Target, an EthD domain-containing protein from leotiomyceta: MVYKVMVLAGRKDGITHDYFKSRYEQHMHLMAKLAGDAAPLKHTRWYPKHEGPDDKPVFLAGSPDSMFHDVIAEITCESEEAFGAFVQSLNTDEAKAAIAADEAGFWDRKRQSVVVIGNVEVWEGKEN

Starting binder, a nanobody (VHH): DVQLVESGGGLVQPGGSLRLSCAYSGSFSSIYLADWYRQAPGKERELVAGIFYNKKTGADSTNYADSVKGRFTISRDSAKNTVYLQMNSLKPEDTAVYYCNALTESDSGFKAYWGQGTQVTVSS

A model of the two together, with the target as the first chain:
Amino acid sequence: MVYKVMVLAGRKDGITHDYFKSRYEQHMHLMAKLAGDAAPLKHTRWYPKHEGPDDKPVFLAGSPDSMFHDVIAEITCESEEAFGAFVQSLNTDEAKAAIAADEAGFWDRKRQSVVVIGNVEVWEGKEN
Amino acid sequence: DVQLVESGGGLVQPGGSLRLSCAYSGSFSSIYLADWYRQAPGKERELVAGIFYNKKTGADSTNYADSVKGRFTISRDSAKNTVYLQMNSLKPEDTAVYYCNALTESDSGFKAYWGQGTQVTVSS
Repeated sequence: MVYKVMVLAGRKDGITHDYFKSRYEQHMHLMAKLAGDAAPLKHTRWYPKHEGPDDKPVFLAGSPDSMFHDVIAEITCESEEAFGAFVQSLNTDEAKAAIAADEAGFWDRKRQSVVVIGNVEVWEGKEN
Repeated sequence: DVQLVESGGGLVQPGGSLRLSCAYSGSFSSIYLADWYRQAPGKERELVAGIFYNKKTGADSTNYADSVKGRFTISRDSAKNTVYLQMNSLKPEDTAVYYCNALTESDSGFKAYWGQGTQVTVSS
């Protein structure tokens, strides 16, 4: 069955949400080229809407104390084994150096979480 | 072999200007992104400015640390494989070793380069 991983990531101090988003999207090109045939089936990115002079998320409930990420991403692979191959494709010395150089300019590793998604359940509001 | 060379550092009085260059030589490739960092004695390395070609907008995207906004300008000359940091209105707190970090792209992949650093000293 498909294997899904969630990535939560946030910006380094001193950059805007829009700059983080631009670098993260550019990062997708780097990742795709490095991974080649080991690339995931799908990589979905949700960028919380940000606005105002403080460049904060638009909350309908909650606060910055509970949500400070600039992207929520979902990686889908054919299997856990395929995800392992994807990770391994990025583990060469050359790939690690390129990834580190890219991330150093926008990605705060202290704000990162990477979690395995167990189940996905869907409610479709208009049935029938 | 391909090497990344920073240049343009030196001693300058407060209010002065310097232009740092970050150049690489070697086989054809293009600059994918470049960032300038600095490290003062006893402090952690910090990001100063960054530049990359934003394909979505068709122009370079830039970023600056708050402490240098309005005083420093990052730019690139893709024909010369060089990234510049123009530093105006220099202050004693800008004293540091400045490092260029560049990521280049070719048909065969990516290469990351860190320069050896160039000293900038702002002192009366």

The site is mostly helical. It comprises one stretch of the target from Tyr19 to Leu34 and another from Glu94 to Gly105, with Gly14, Ile15 and Thr16 in an adjoining loop. Numbering is sequential along each chain and follows no antibody scheme. All structures and binding outcomes here are computed, not measured. Each trial mutates the binder and is compared with the best design so far, initially the starting nanobody.

Trial 1 is p.Tyr32Leu/p.Asp107Glu. In CDR1, Tyr32 hydrogen-bonds to the backbone of target Gln26 and lies against Gln26, His29 and Leu30, while Asp107 in CDR3 only grazes target Lys33. Predicted affinity falls sharply. No reliable complex is obtained, but losing the tyrosine's ring and hydroxyl seems a likelier cause than lengthening a peripheral acid.

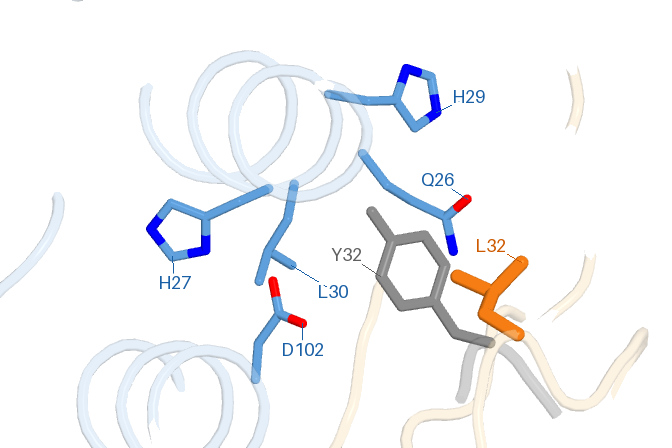
The p.Tyr32Leu site with target Gln26, His27, His29, Leu30 and Asp102; in close-ups the old side chain is gray, the new one orange and the target's residues blue. Only one of the repeated predictions is pictured each time, with dashes for its possible hydrogen bonds; the text counts only contacts that most of the models share.

Trial 2, p.Leu103Tyr/p.Phe110Trp, alters two CDR3 residues. Leu103 touches target Ala98, and Phe110 rests on target Leu30, Lys33 and Leu34. The pair is strongly disfavored by the calculation, which cannot place the binder with confidence. Both side chains grow, so either may crowd the helices.

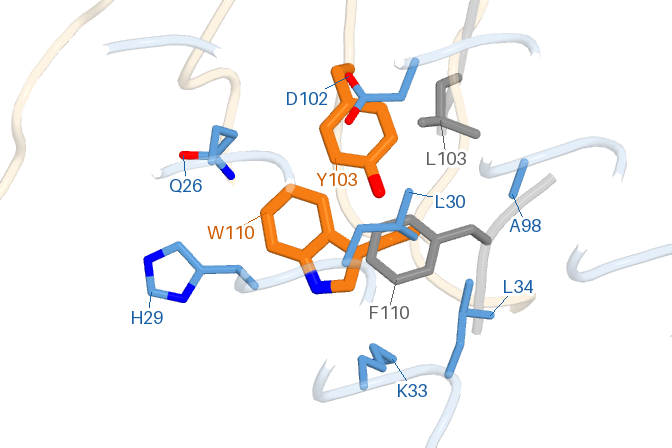
The p.Leu103Tyr/p.Phe110Trp sites with target Leu30, Lys33, Leu34 and Ala98.

Trial 3 introduces p.Phe52Ser/p.Asn101Trp. Phe52 in CDR2 covers target Tyr19, Ser22, Arg23 and Gln26, and Asn101 in CDR3 contacts target Ala101 and hydrogen-bonds to its backbone. The variant scores far below the starting design and has no dependable binding mode. Serine would leave a broad surface uncovered, and tryptophan may not fit where asparagine does.

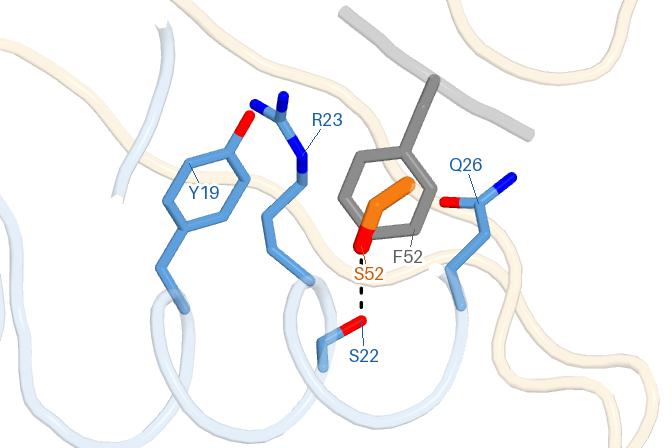
The p.Phe52Ser site with target Tyr19, Ser22, Arg23 and Gln26.

Trial 4 combines p.Leu33Thr/p.Phe52Trp/p.Asp107Glu. Leu33 in CDR1 leans on target Asp102, Phe52 covers the patch around target Arg23, and Asp107 is marginal to the interface. By the model, this variant is much less likely to bind. Its placement is unresolved, although an oversized ring at 52 or a polar group at 33 could plausibly disturb packing.

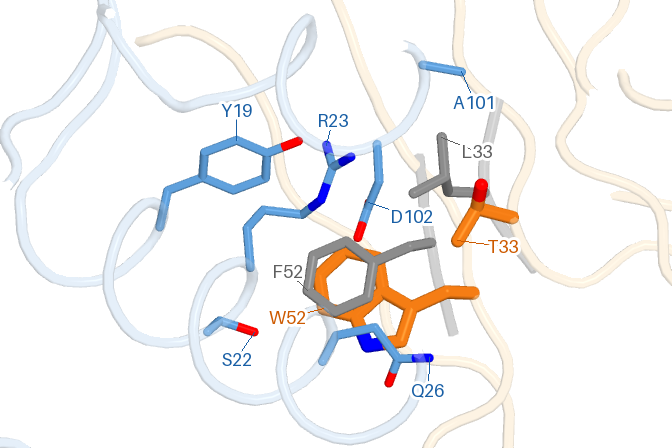
The p.Leu33Thr/p.Phe52Trp sites with target Tyr19, Arg23, Gln26 and Asp102.

Trial 5, p.Phe52Tyr/p.Phe110Trp, replaces the phenylalanines facing target Tyr19 and Arg23 on one side and target Leu30 and Leu34 on the other. It ranks far worse, with no credible pose. Both positions stay aromatic, so aromatic character alone appears insufficient at one or both. Added bulk or polarity may be the obstacle.

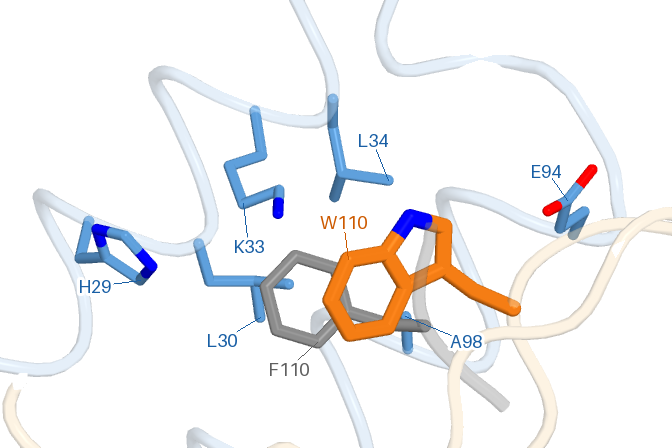
The p.Phe110Trp site with target His29, Leu30, Lys33 and Leu34.

Trial 6 is p.Lys55Phe/p.Ser108Thr/p.Lys111Tyr. Neither Lys55 in CDR2 nor Ser108 or Lys111 in CDR3 touches the target consistently. Predicted affinity rises, and all three mutations are carried forward. Phe55 now lies against target Gln26 and His29, Tyr111 meets target Glu94, and Thr108 stays clear of the target. Binder Leu33 also gains contact with target Arg23. The rings probably bury surface that the flexible lysines leave exposed, though their individual contributions are unknown.

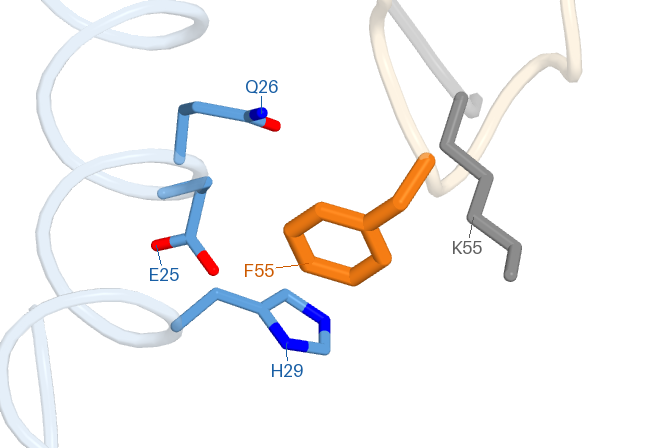
The p.Lys55Phe site with target Glu25, Gln26 and His29.

Trial 7 tests p.Asp35Tyr/p.Asn54Arg. Asp35 in CDR1 forms a salt bridge with target Arg23, and Asn54 in CDR2 brushes target Ser22 and Gln26. The variant scores far below the best design so far, and no trustworthy complex emerges. Replacing the arginine's charge partner with a bulky neutral ring is a likely cause, but the added binder arginine may contribute.

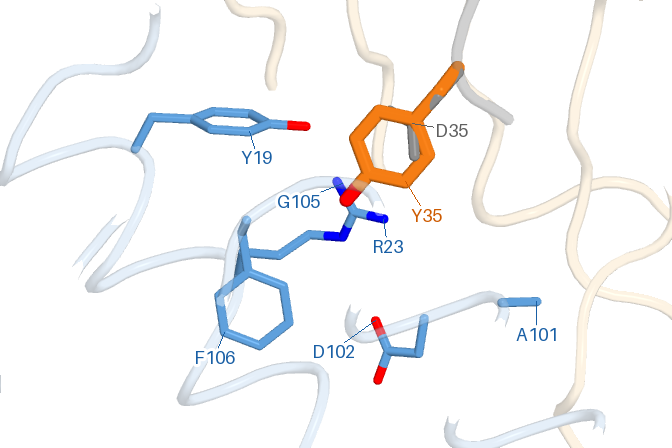
The p.Asp35Tyr site, overlaid on the earlier design's pose, with target Tyr19, Arg23, Asp102 and Gly105.

Trial 8 makes p.Leu33Val/p.Leu103Val. At this stage Leu33 contacts target Arg23 and Asp102, and Leu103 contacts target Leu30 and Ala98. The calculation favors the pair, which joins the best design so far. Val33 keeps the Arg23 contact, Val103 shifts to target Ala101 and Asp102, and binder Tyr32 gains packing against target Leu30. Shorter side chains that remain nonpolar may let the loops settle more snugly against the helices.

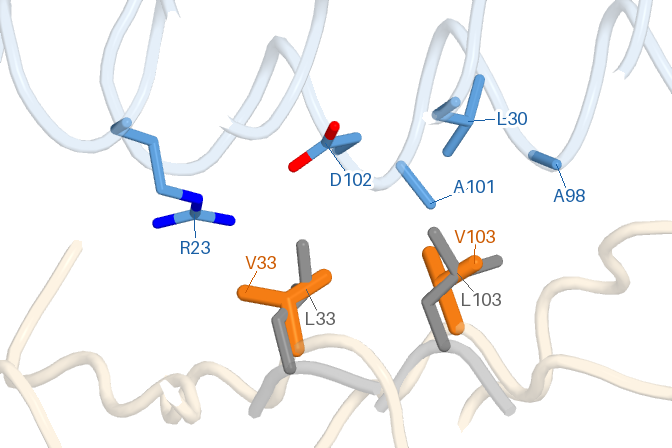
The p.Leu33Val/p.Leu103Val sites with target Arg23, Leu30, Ala98, Ala101 and Asp102.

Trial 9, p.Tyr53Trp/p.Gly58Tyr, lies within CDR2. Tyr53 hydrogen-bonds to target Gln26 through its own backbone, and Gly58 has no lasting contact. Predicted affinity is essentially unchanged, and neither mutation is kept. Trp53 preserves the backbone bond and Tyr58 finds no steady partner, suggesting that extra rings offer little where they do not reach the target.

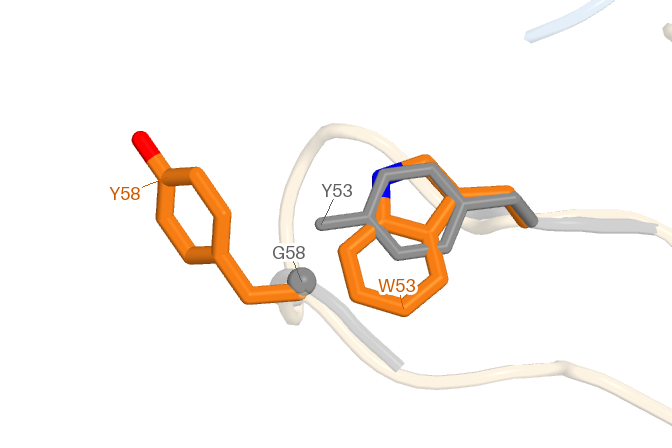
The p.Tyr53Trp/p.Gly58Tyr sites, with no target residue near enough to be drawn.

Trial 10 introduces p.Val33Phe/p.Phe52Trp/p.Phe110Leu. Val33 and Phe52 both touch target Arg23, with Phe52 extending to Tyr19, Ser22 and Gln26, while Phe110 sits on target Leu30, Lys33 and Leu34. The variant ranks far worse and cannot be positioned reliably. Two enlarged residues may compete for room beside Arg23, and leucine may cover its patch less well than phenylalanine.

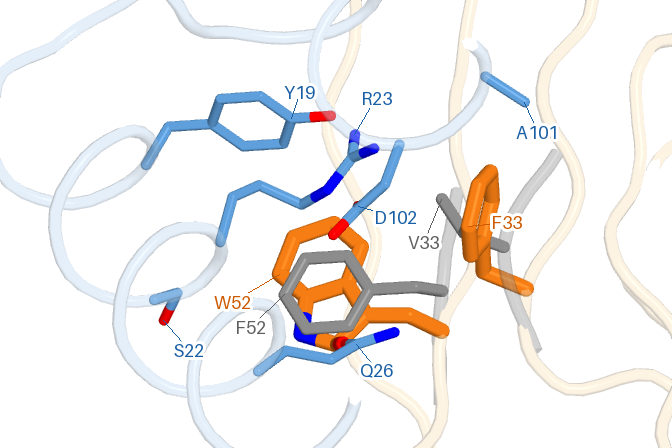
The p.Val33Phe/p.Phe52Trp sites with target Tyr19, Ser22, Arg23 and Gln26.

Trial 11 is p.Tyr32His/p.Asp35Thr/p.Tyr111His. Tyr32 contacts target Gln26 and Leu30 and hydrogen-bonds to their backbones, Asp35 pairs with target Arg23, and Tyr111 touches target Glu94. Predicted affinity falls. His32 still packs against Gln26 and Leu30, bonding to Gln26 through its own backbone and also to target Asp102. His111 retains Glu94, but Thr35 has no steady contact. Elsewhere, binder Glu105 gains a hydrogen bond to target His29, while binder Tyr37 loses its bonds to the backbone of target Ala104 and Gly105, and binder Tyr53 its bond to Gln26. The new bonds apparently do not offset these losses and that of the salt bridge.

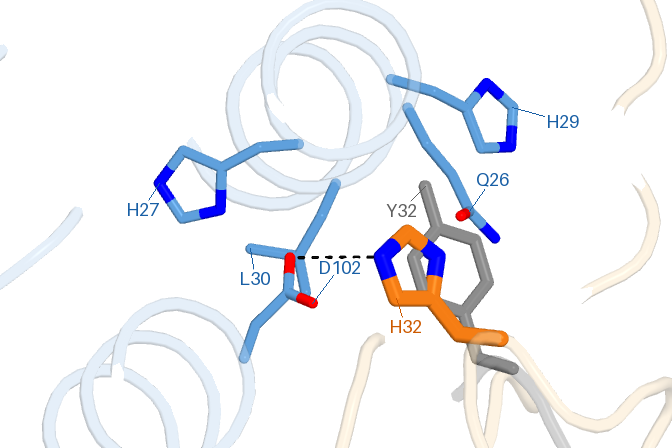
The p.Tyr32His site with target Gln26, His29, Leu30 and Asp102.

Trial 12 combines p.Tyr32Asp/p.Asp35Ser/p.Glu105Trp. Tyr32 lies along target Gln26 and Leu30, while Asp35 and Glu105 form salt bridges with target Arg23 and Lys33, respectively. The model finds binding much less likely and gives no convincing pose. Both charge pairs are removed, and a carboxylate replaces a ring beside a hydrophobic leucine, so several causes are possible.

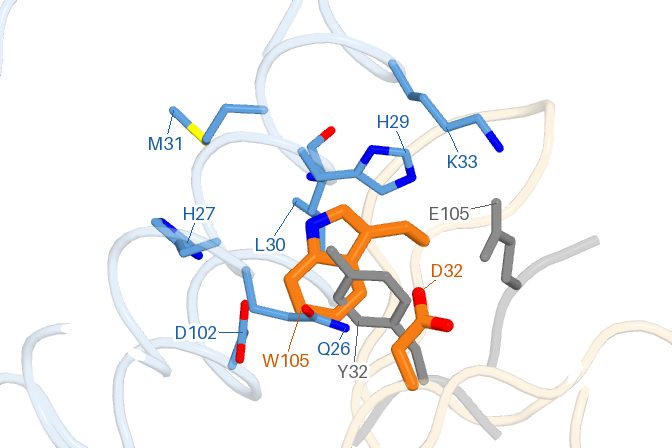
The p.Tyr32Asp/p.Glu105Trp sites, overlaid on the earlier design's pose, with target Gln26, His29, Leu30 and Lys33.

Trial 13 tests p.Tyr53Ser/p.Phe110Gln/p.Tyr111Arg. The backbone of Tyr53 bonds to target Gln26, Phe110 covers target Leu30, Lys33 and Leu34, and Tyr111 meets target Glu94. The combination is heavily disfavored by the calculation, leaving the binding mode undefined. Polar glutamine facing the target's leucines is a plausible cause, though the other mutations cannot be excluded.

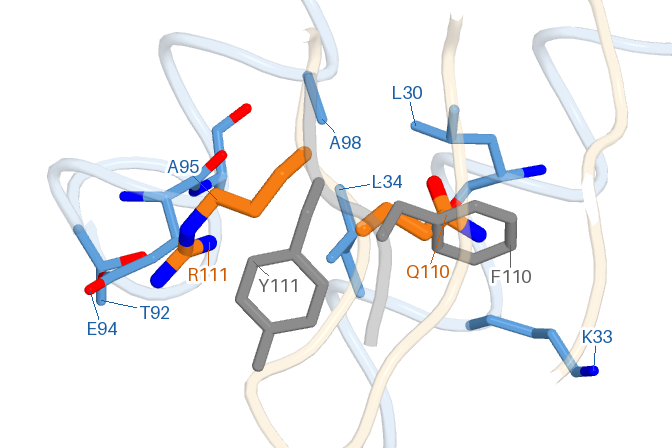
The p.Phe110Gln/p.Tyr111Arg sites, overlaid on the earlier design's pose, with target Leu30, Lys33, Leu34 and Glu94.

Trial 14 makes p.Val103Lys/p.Phe110Gln. Val103 rests against target Ala101 and Asp102, and Phe110 against the patch around target Leu30. The variant scores far below the best design so far, without a reliable complex. Lysine could in principle pair with Asp102, but both mutations put polar groups where nonpolar packing probably matters more.

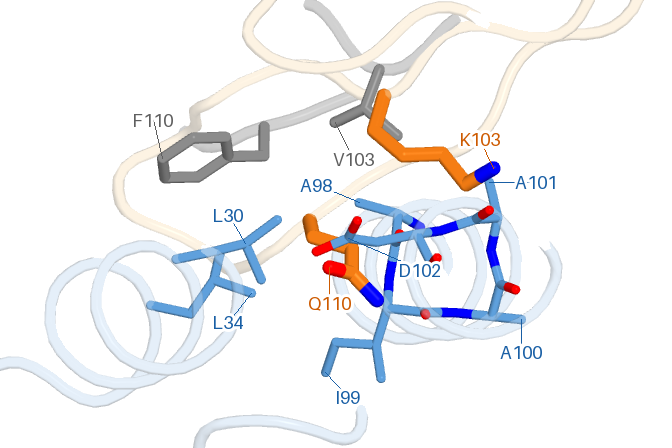
The p.Val103Lys/p.Phe110Gln sites, overlaid on the earlier design's pose, with target Leu30, Leu34, Ala101 and Asp102.

Trial 15 is p.Val33Lys/p.Phe52Val. Val33 touches target Arg23, and Phe52 spans target Tyr19, Ser22, Arg23 and Gln26. Predicted affinity falls steeply. Binder Lys33 contacts target Asp102 and bonds to the backbone of target Ala101, but its positive charge sits close to Arg23. Val52 reaches only Arg23. Binder Tyr32 gives up its packing on target Gln26 and Leu30 and its bond to the Gln26 backbone, instead bonding to the Gln26 side chain and Asp102 and packing against the latter. Repulsion and lost coverage probably outweigh the new contacts.

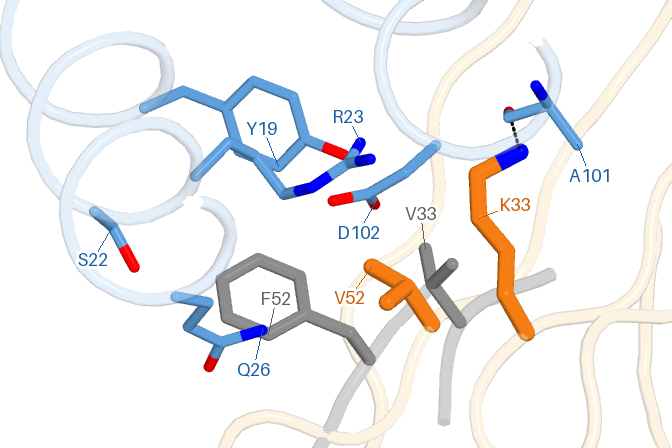
The p.Val33Lys/p.Phe52Val sites with target Tyr19, Arg23, Gln26, Ala101 and Asp102.

Trial 16 introduces p.Tyr53Ser/p.Asp107Glu. Tyr53 bonds to target Gln26 through its backbone, and Asp107 now has no persistent contact. The variant ranks better, and both mutations are retained. Ser53 keeps the backbone bond, and Glu107 has no steady partner. Binder Val33 gains contact with target Asp102, Val103 with target Ala98, and the Phe55 backbone bonds to Gln26, while binder Lys56 loses packing against target Glu25. The mutated residues' own contacts do not explain the gain, which may reflect a shift of the loops. Their success here suggests that the accompanying mutations caused the losses in trials 1, 4 and 13.

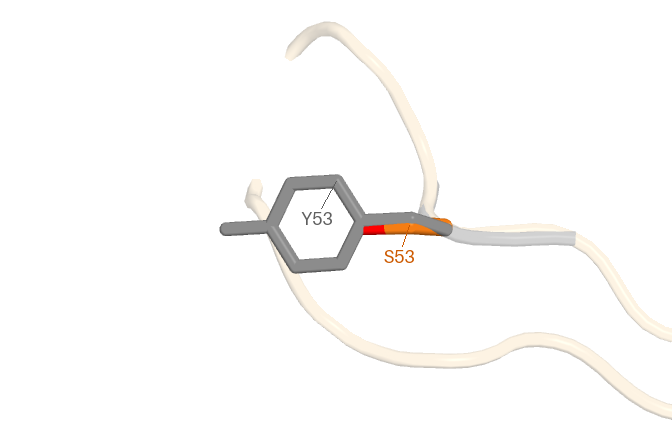
The p.Tyr53Ser site, with no target residue near enough to be drawn.

The best design overall carries the mutations of trials 6, 8 and 16. It has a confidently modelled interface and ranks far better than the starting nanobody.

Its sequence is: DVQLVESGGGLVQPGGSLRLSCAYSGSFSSIYVADWYRQAPGKERELVAGIFSNFKTGADSTNYADSVKGRFTISRDSAKNTVYLQMNSLKPEDTAVYYCNAVTESETGFYAYWGQGTQVTVSS

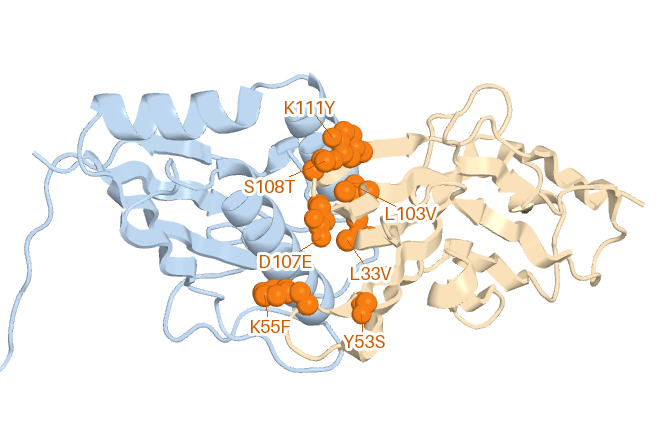
The whole final complex, with the target pale blue, the binder pale orange and side chains that differ from the start as orange spheres.

Because every trial changes several residues, preferences at single positions remain inferences. The predictions favor a binder that covers the target's Tyr19 to Leu34 stretch with well-fitted rings: Phe52 over Tyr19, Ser22, Arg23 and Gln26, Tyr32 along Gln26, His29 and Leu30, and Phe110 on Leu30, Lys33 and Leu34. Every variant replacing one of these ranks worse, even with another aromatic residue. Binder Phe55 and Tyr111 extend the coverage at target Gln26, His29 and Glu94.

The favored design also matches charges, pairing binder Asp35, Glu105 and Lys56 with target Arg23, Lys33 and Glu25, respectively. Small nonpolar valines suit binder positions 33 and 103, and framework Tyr37, Leu47 and Asn63, never mutated here, meet the target around Gly105 and Ile15. Binder position 53 bonds through its backbone and accepts varied side chains, with serine in the best design. The calculations argue against bulky or charged residues at binder positions 33 and 103, polar residues at 110, and removing the acid that faces target Arg23 or placing a positive charge beside that arginine.